User: What is the target?

Expert: It is a DUF2795 domain-containing protein from Pararobbsia, possibly just one domain of it.

User: Where does this 90-residue minibinder sit on it?
Target: MSDHRDKRASRPAHSSASRGTRLPNPIEVQKALGGLAYPASKRALVECARARGAKHEIVSTLDQLPDGDYVGPAAISRAMGKLWH
Starting binder: PSEEERRRILEAIMEDFRLMLLEAAEEAKRKREFRRSYEQLVGLSILIAIYRLGFKEEESREFERRLREFGREYYEEGYRRVEERERRAQ

Here is the predicted structure of the unmutated complex.
């Protein structure tokens, strides 16, 4: 648990060890984008997540999405899945 | 995961979606708020399925259609109840 100011036991595995792959929690992603009006640009996604205090890994994942407008949450989820594959 | 375990995970995602949708209908004060919640729940369920089941794009699109079909009656009933509640509050 705990390195920086984000000290918690979030997911039990390997907390500490290097995290070659960061998997954003789907519920935290949903919260990060709460209140967002659609359609929304990639920039708007990133700005919304930052304004809501989302973890760096979530902001970083959103910043990696293709540029363009997203018509709704389903489109964002599918785009995030493409980063995964 | 095994085919059986994948089926169980999918069923759990669908059931969680249903329960969250019913809860959203009870909590929303306005129909616009409920509609937004519904869309967020669809997106959340898709993302969970991608995480846990490795859905590719075609599978995710089909799952979205399935979620919306499965949820239709709950959404329509919830929307009607929220609309009535909204009207009474005005």
């Amino acid at each position: 648990m705990s390195d920086h100011r984000d000290k918690r036991a979030s997911r039990p595995a390997h907390s500490s060890a290097s995290r070659g792959t960061r998997l954003p929690n789907p519920i935290e992603v949903q919260k990060a984008l709460g209140g967002l009006a659609y359609p929304a640009s990639k920039r708007a996604l990133v700005e919304c997540a930052r304004a809501r205090g989302a973890k760096h890994e979530i902001v970083s994942t959103l910043d990696q999405l293709p540029d363009g407008d997203y018509v709704g949450p389903a489109a964002i989820s599918r785009a995030m899945g493409k980063l995964w594959h | 995961p095994s085919e059986e375990e994948r089926r169980r995970i999918l069923e759990a995602i669908m059931e969680d979606f249903r329960l969250m949708l019913l809860e959203a209908a009870e909590e929303a004060k306005r129909k616009r708020e409920f509609r937004r919640s519904y869309e967020q729940l669809v997106g959340l369920s898709i993302l969970i399925a991608i995480y846990r089941l490795g859905f590719k794009e075609e599978e995710s699109r089909e799952f979205e259609r399935r979620l919306r079909e499965f949820g239709r009656e709950y959404y329509e009933e919830g929307y009607r109840r929220v609309e009535e509640r909204e009207r009474r509050a005005q």

Expert: Its second and third helices lie against two helical stretches of the target, around Pro26 and Ser77. All structures and outcomes here come from computation, not experiment. Each round alters the template, the best binder so far.

User: Round one is E57R+E64D. The binder's Glu57 and Glu64 form salt bridges with the target's Lys82 and Arg78, respectively. What happens?

Expert: Predicted affinity is far lower, and no reliable pose emerges. Arginine probably repels Lys82, while the shorter aspartate may struggle to reach Arg78.

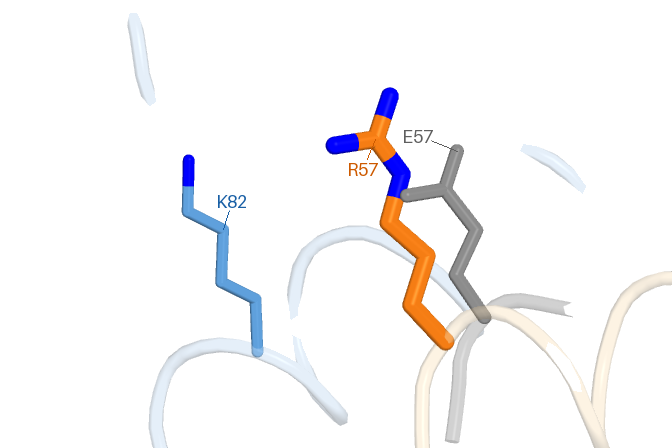
E57R beside Lys82, with the old side chain gray, the new one orange and target residues blue. Only one of the repeated predictions is pictured each time, with dashes for its possible hydrogen bonds; the description keeps to bonds found in a majority of the models.

User: What about E39Q+I48D+E57R? Besides that Lys82 bridge, this affects Glu39 on the target's Pro73 and Ile48 on its Pro26.

Expert: It is a large predicted loss. The binder shifts pose, Gln39 and Arg57 hold no lasting contact, and Asp48 only grazes the target's Gly35. Charge probably suits the nonpolar Pro26 poorly.

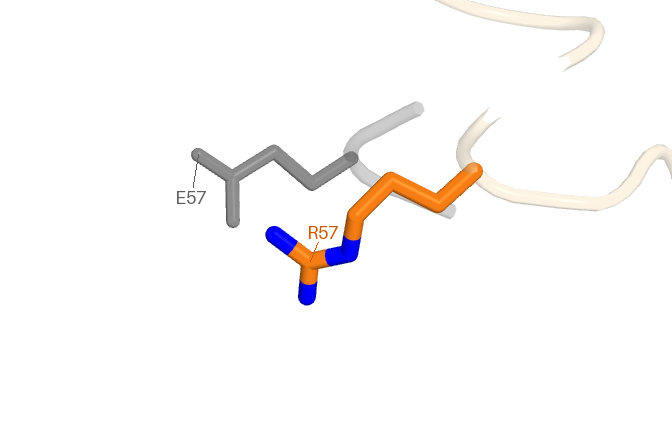
E57R, with the old binder overlaid on the new pose and no target residue close enough to draw.

User: Next is I50R+Y51R+F55L. Ile50 rests on the target's Gly81, Tyr51 covers its Leu23, Pro24 and Pro26, and Phe55 has no steady partner.

Expert: This ranks far lower, with no dependable placement. Two arginines are likely costly to bury against such a nonpolar surface.

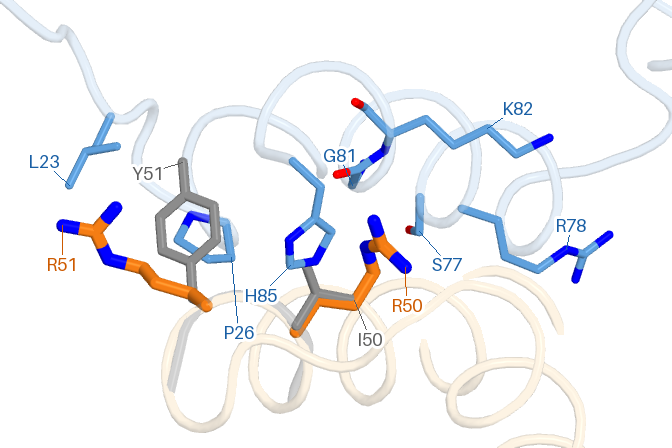
Y51R and I50R, overlaid on the earlier pose near the target's Leu23, Pro26 and Gly81.

User: And M20R+L53V+E57D? Met20 and Leu53 make no lasting contact, and Glu57 pairs with the target's Lys82.

Expert: These substitutions are predicted to strengthen binding, and the variant becomes the template. Asp57 keeps the salt bridge, Arg20 brushes the target's Ile27, and Val53 stays off the interface. Such similar contacts leave the gain unexplained.

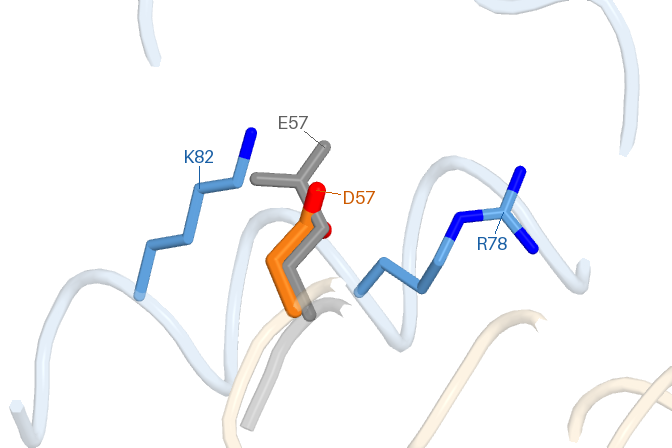
E57D with the target's Arg78 and Lys82.

User: How does Q40Y+G43M+Y51Q fare? Gln40 skims the target around Gln30 and Pro73, Gly43's backbone hydrogen-bonds to its Ser77, and Tyr51 adds a hydrogen bond to the Pro24 backbone to its packing.

Expert: By the model, it is much less likely to bind, and its pose is uncertain. Methionine may crowd the close approach to Ser77, and glutamine offers less nonpolar surface than tyrosine.

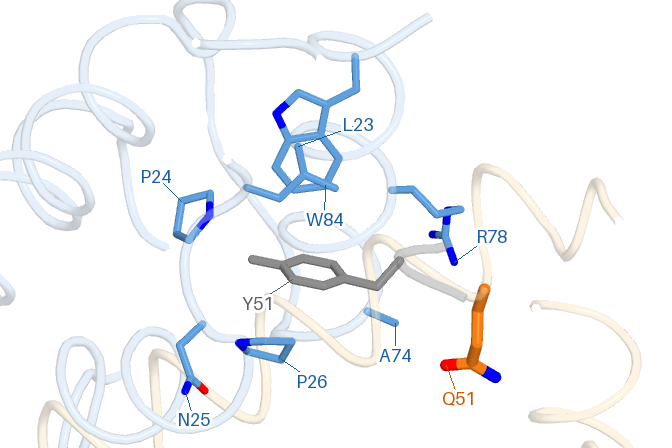
Y51Q, overlaid on the earlier pose by the target's Leu23, Pro24 and Pro26.

User: Then comes L44F+I46M. Leu44 lies against the target's Pro26, Ile27 and Gln30, and Ile46 against its Ala74 and Ser77.

Expert: The pair ranks lower. Both keep their partners, and Met46 also reaches the target's Arg78. New contacts appear elsewhere, but the binder's Glu39 and Asp57 stop packing on Pro73 and Lys82. The altered shapes may nudge the helix out of its seat.

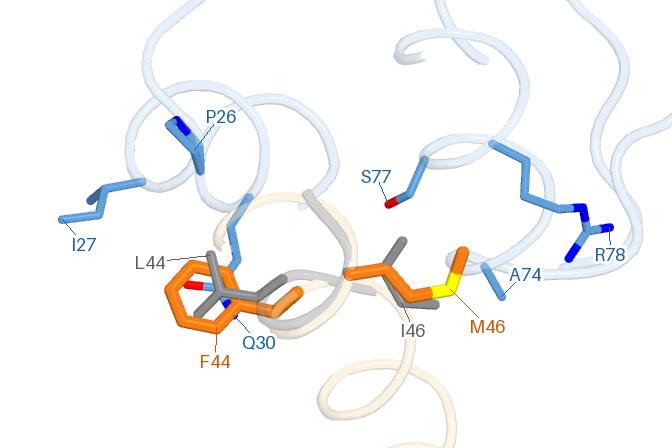
L44F and I46M with the target's Pro26, Ile27, Gln30, Ala74 and Ser77.

User: What of L41Q+I50S+E64W? Leu41 grazes the target's Gln30, Ile50 contacts its Gly81 and Trp84, and Glu64 pairs with its Arg78.

Expert: Predicted affinity drops sharply, and the model cannot place the binder confidently. Serine probably leaves a gap by Trp84, and tryptophan cannot form a salt bridge.

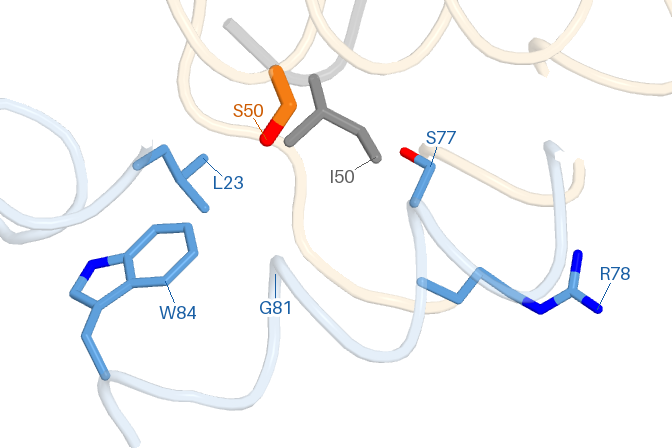
I50S near the target's Gly81 and Trp84.

User: Round eight is R20E+L41A+L44F. Arg20 and Leu41 lightly touch the target's Ile27 and Gln30, respectively, while Leu44 packs against both and Pro26.

Expert: The predicted loss is large. Glu20 hydrogen-bonds to Gln30, Ala41 loses touch, and Phe44 keeps leucine's partners. These contacts do not account for so steep a drop.

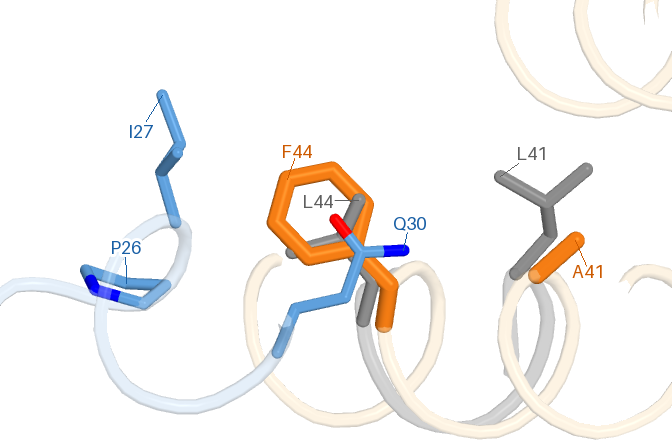
L44F and L41A beside the target's Pro26, Ile27 and Gln30.

User: And E39V+D57R, where Glu39 leans on the target's Pro73 and Asp57 bridges to its Lys82?

Expert: It ranks far below the template, without a trustworthy pose. Repulsion from Lys82 is again plausible, though valine may contribute.

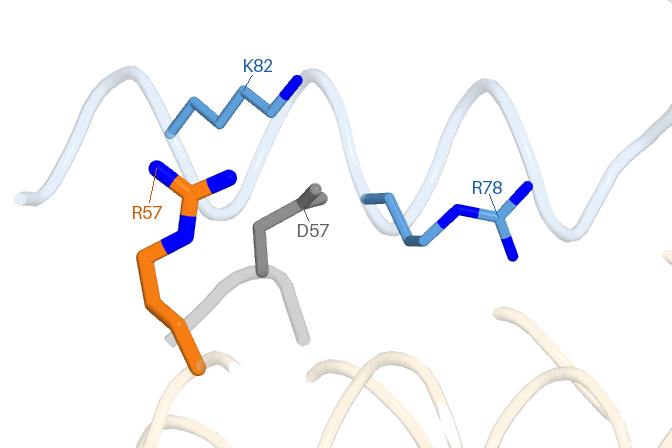
D57R, overlaid on the earlier pose near the target's Arg78 and Lys82.

User: Consider I46V+L47R+K56A. Ile46 meets the target's Ala74 and Ser77, Leu47 nestles among its Pro26, Val29, Ser77, Met80 and Trp84, and Lys56 brushes its His85.

Expert: This is predicted to weaken binding greatly. Arg47 hydrogen-bonds to Ser77 and the Pro26 backbone but loses Met80 and Trp84. Val46 only skims Ser77, Ala56 has no steady partner, and the binder's Ile50 leaves Gly81. New hydrogen bonds apparently cannot repay the lost hydrophobic packing.

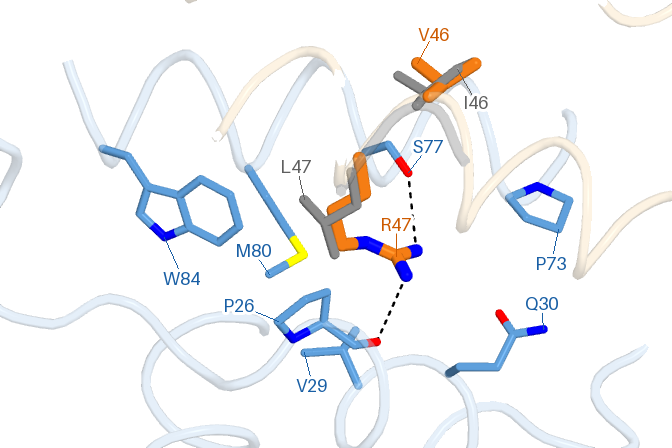
L47R and I46V among the target's Pro26, Val29, Ser77, Met80 and Trp84.

User: What does E39M+D57W do to the contacts with the target's Pro73 and Lys82?

Expert: It brings a large predicted loss. Met39 and Trp57 still pack on those residues, but the salt bridge is gone, and the binder's Ser60 leaves the target's Arg78. This suggests Lys82 needs an opposite charge as well as contact.

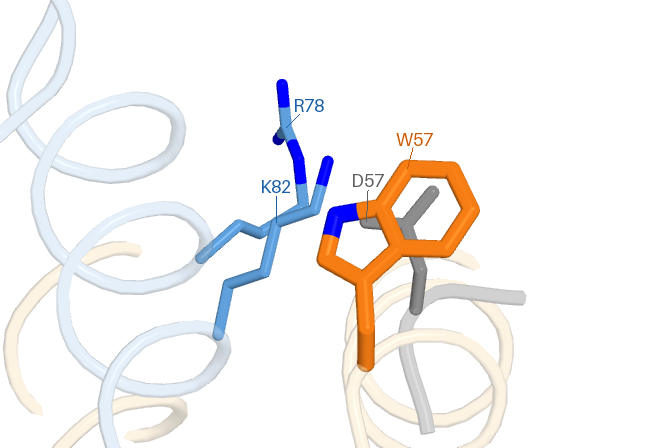
D57W with the target's Arg78 and Lys82.

User: Next, I50R+K56A+E64K. Ile50 sits on the target's Gly81 and Trp84, Lys56 grazes its His85, and Glu64 bridges to its Arg78.

Expert: The model finds binding much less likely and settles on no clear pose. Both new positive charges would lie near Arg78 and Lys82, probably repelling them.

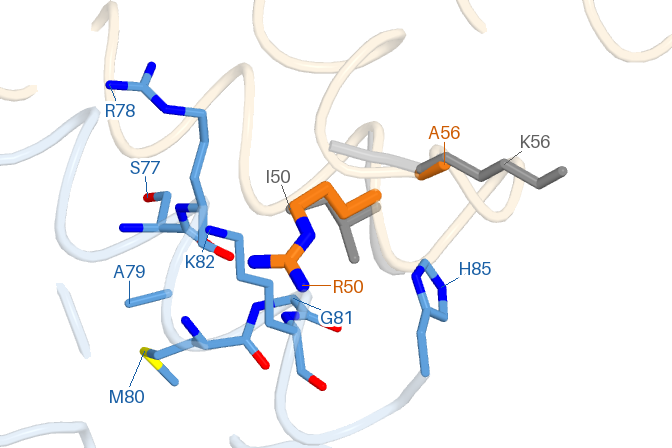
I50R and K56A, overlaid on the earlier pose by the target's Gly81, Lys82 and His85.

User: How about L41M+I46N? Leu41 just reaches the target's Gln30, and Ile46 covers its Ala74 and Ser77.

Expert: Predicted affinity is much lower, with the placement in doubt. Polar asparagine is probably a poor cover for Ala74, although methionine's share is unknown.

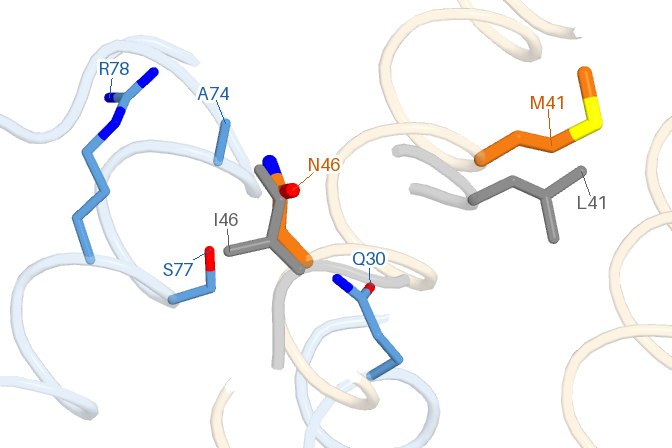
I46N and L41M near the target's Gln30, Ala74 and Ser77.

User: Round fourteen is G43A+L44M. Gly43's backbone bonds to the target's Ser77, and Leu44 contacts its Pro26, Ile27 and Gln30.

Expert: The result is a predicted loss. Those contacts survive, Ala43 adds the target's Pro73, and the binder's Gln40 gains contacts too. The cause is unclear, though even a methyl group might disturb a close fit.

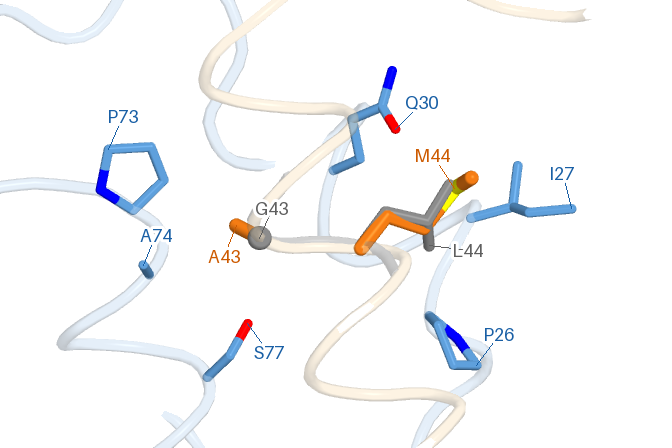
L44M and G43A by the target's Pro26, Pro73 and Ser77, with the old binder overlaid on the new pose.

User: And E39Y+L44F+Y51K? Glu39 touches the target's Pro73, Leu44 its Pro26, Ile27 and Gln30, and Tyr51 its Leu23, Pro24 and Pro26.

Expert: This ranks far lower and yields no convincing pose. Lysine puts charge on a nonpolar patch, and the two new rings may crowd the interface.

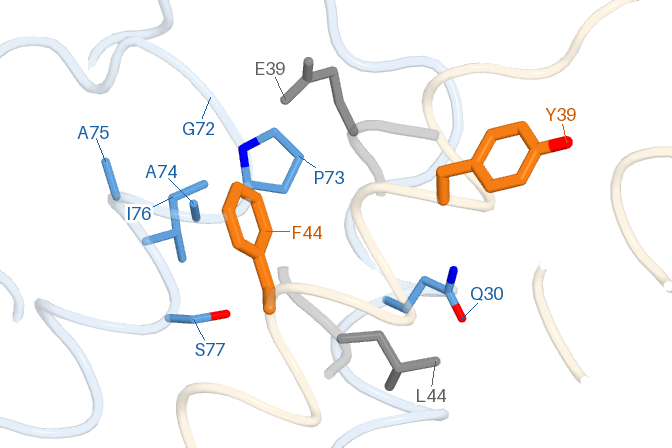
L44F and E39Y, overlaid on the earlier pose near the target's Gln30 and Pro73.

User: What about I48M+Y51I? Ile48 rests on the target's Pro26, while Tyr51 covers Leu23, Pro24 and Pro26 and hydrogen-bonds to the Pro24 backbone.

Expert: Predicted affinity is higher, so this becomes the template. Met48 keeps Pro26 and adds the target's Ile27. Ile51 gives up Pro24, hydrogen bond included, but keeps Leu23 and Pro26 and gains the target's Trp84. Better hydrophobic packing is the likely reason, though neither substitution can be credited alone.

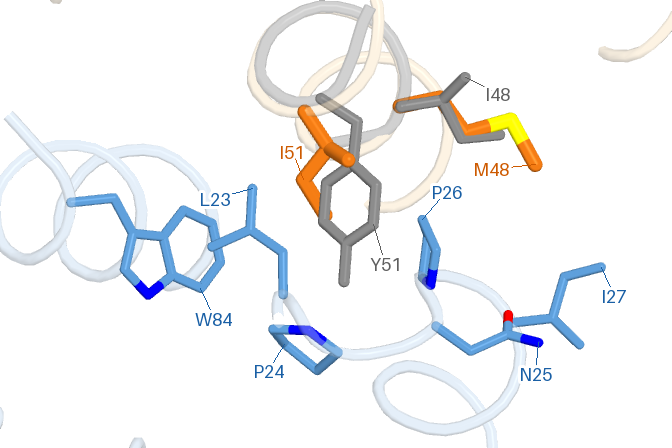
Y51I and I48M with the target's Leu23, Pro26, Ile27 and Trp84.

User: Then I46D+K56Y+D57W. Ile46 lies on the target's Ala74 and Ser77, Lys56 now packs on its His85, and Asp57 pairs with its Lys82.

Expert: These are predicted to weaken binding severely, and the pose is unreliable. Burying an aspartate while giving up a salt bridge is probably costly.

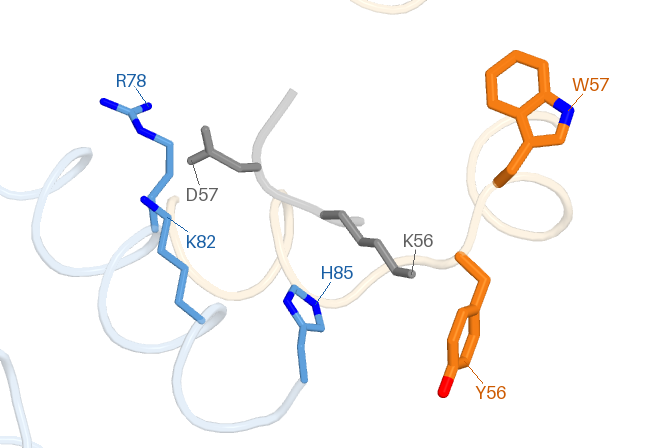
D57W and K56Y, overlaid on the earlier pose by the target's Lys82 and His85.

User: Which design is best overall?

Expert: The one from round sixteen, carrying M20R+I48M+Y51I+L53V+E57D. It ranks far above the start, with a confidently predicted interface.
Final binder: PSEEERRRILEAIMEDFRLRLLEAAEEAKRKREFRRSYEQLVGLSILMAIIRVGFKDEESREFERRLREFGREYYEEGYRRVEERERRAQ

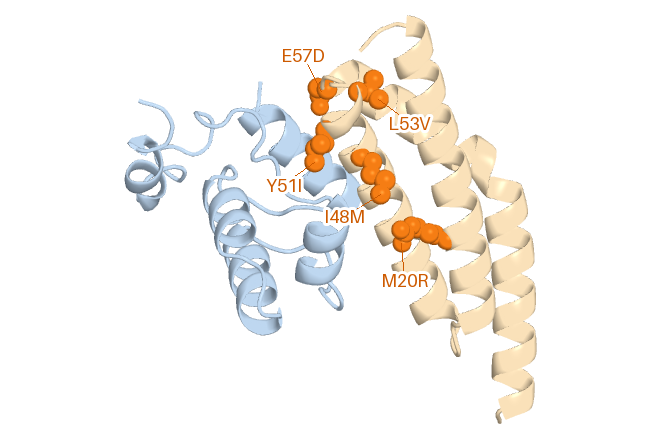
The final complex, with the target pale blue, the binder pale orange and side chains that differ from the start as orange spheres.

User: So what does this target want from a binder?

Expert: Substitutions always came in groups, so preferences at single positions are inferences. The predictions favor an aliphatic face on the binder's second helix: Leu44, Leu47, Met48 and Ile51 around the target's Pro26, Ile46 on its Ala74 and Ser77, and Ile50 on its Gly81 and Trp84. Glycine at binder position 43 appears to suit the close approach to Ser77, with Glu39 alongside on Pro73.

On the third helix, they favor acids: Asp57 or Glu57 for the target's Lys82, and Glu64 for its Arg78. They disfavor positive charges or tryptophan at those two positions, polar or charged side chains in the hydrophobic face, and replacing Leu44 with phenylalanine or methionine.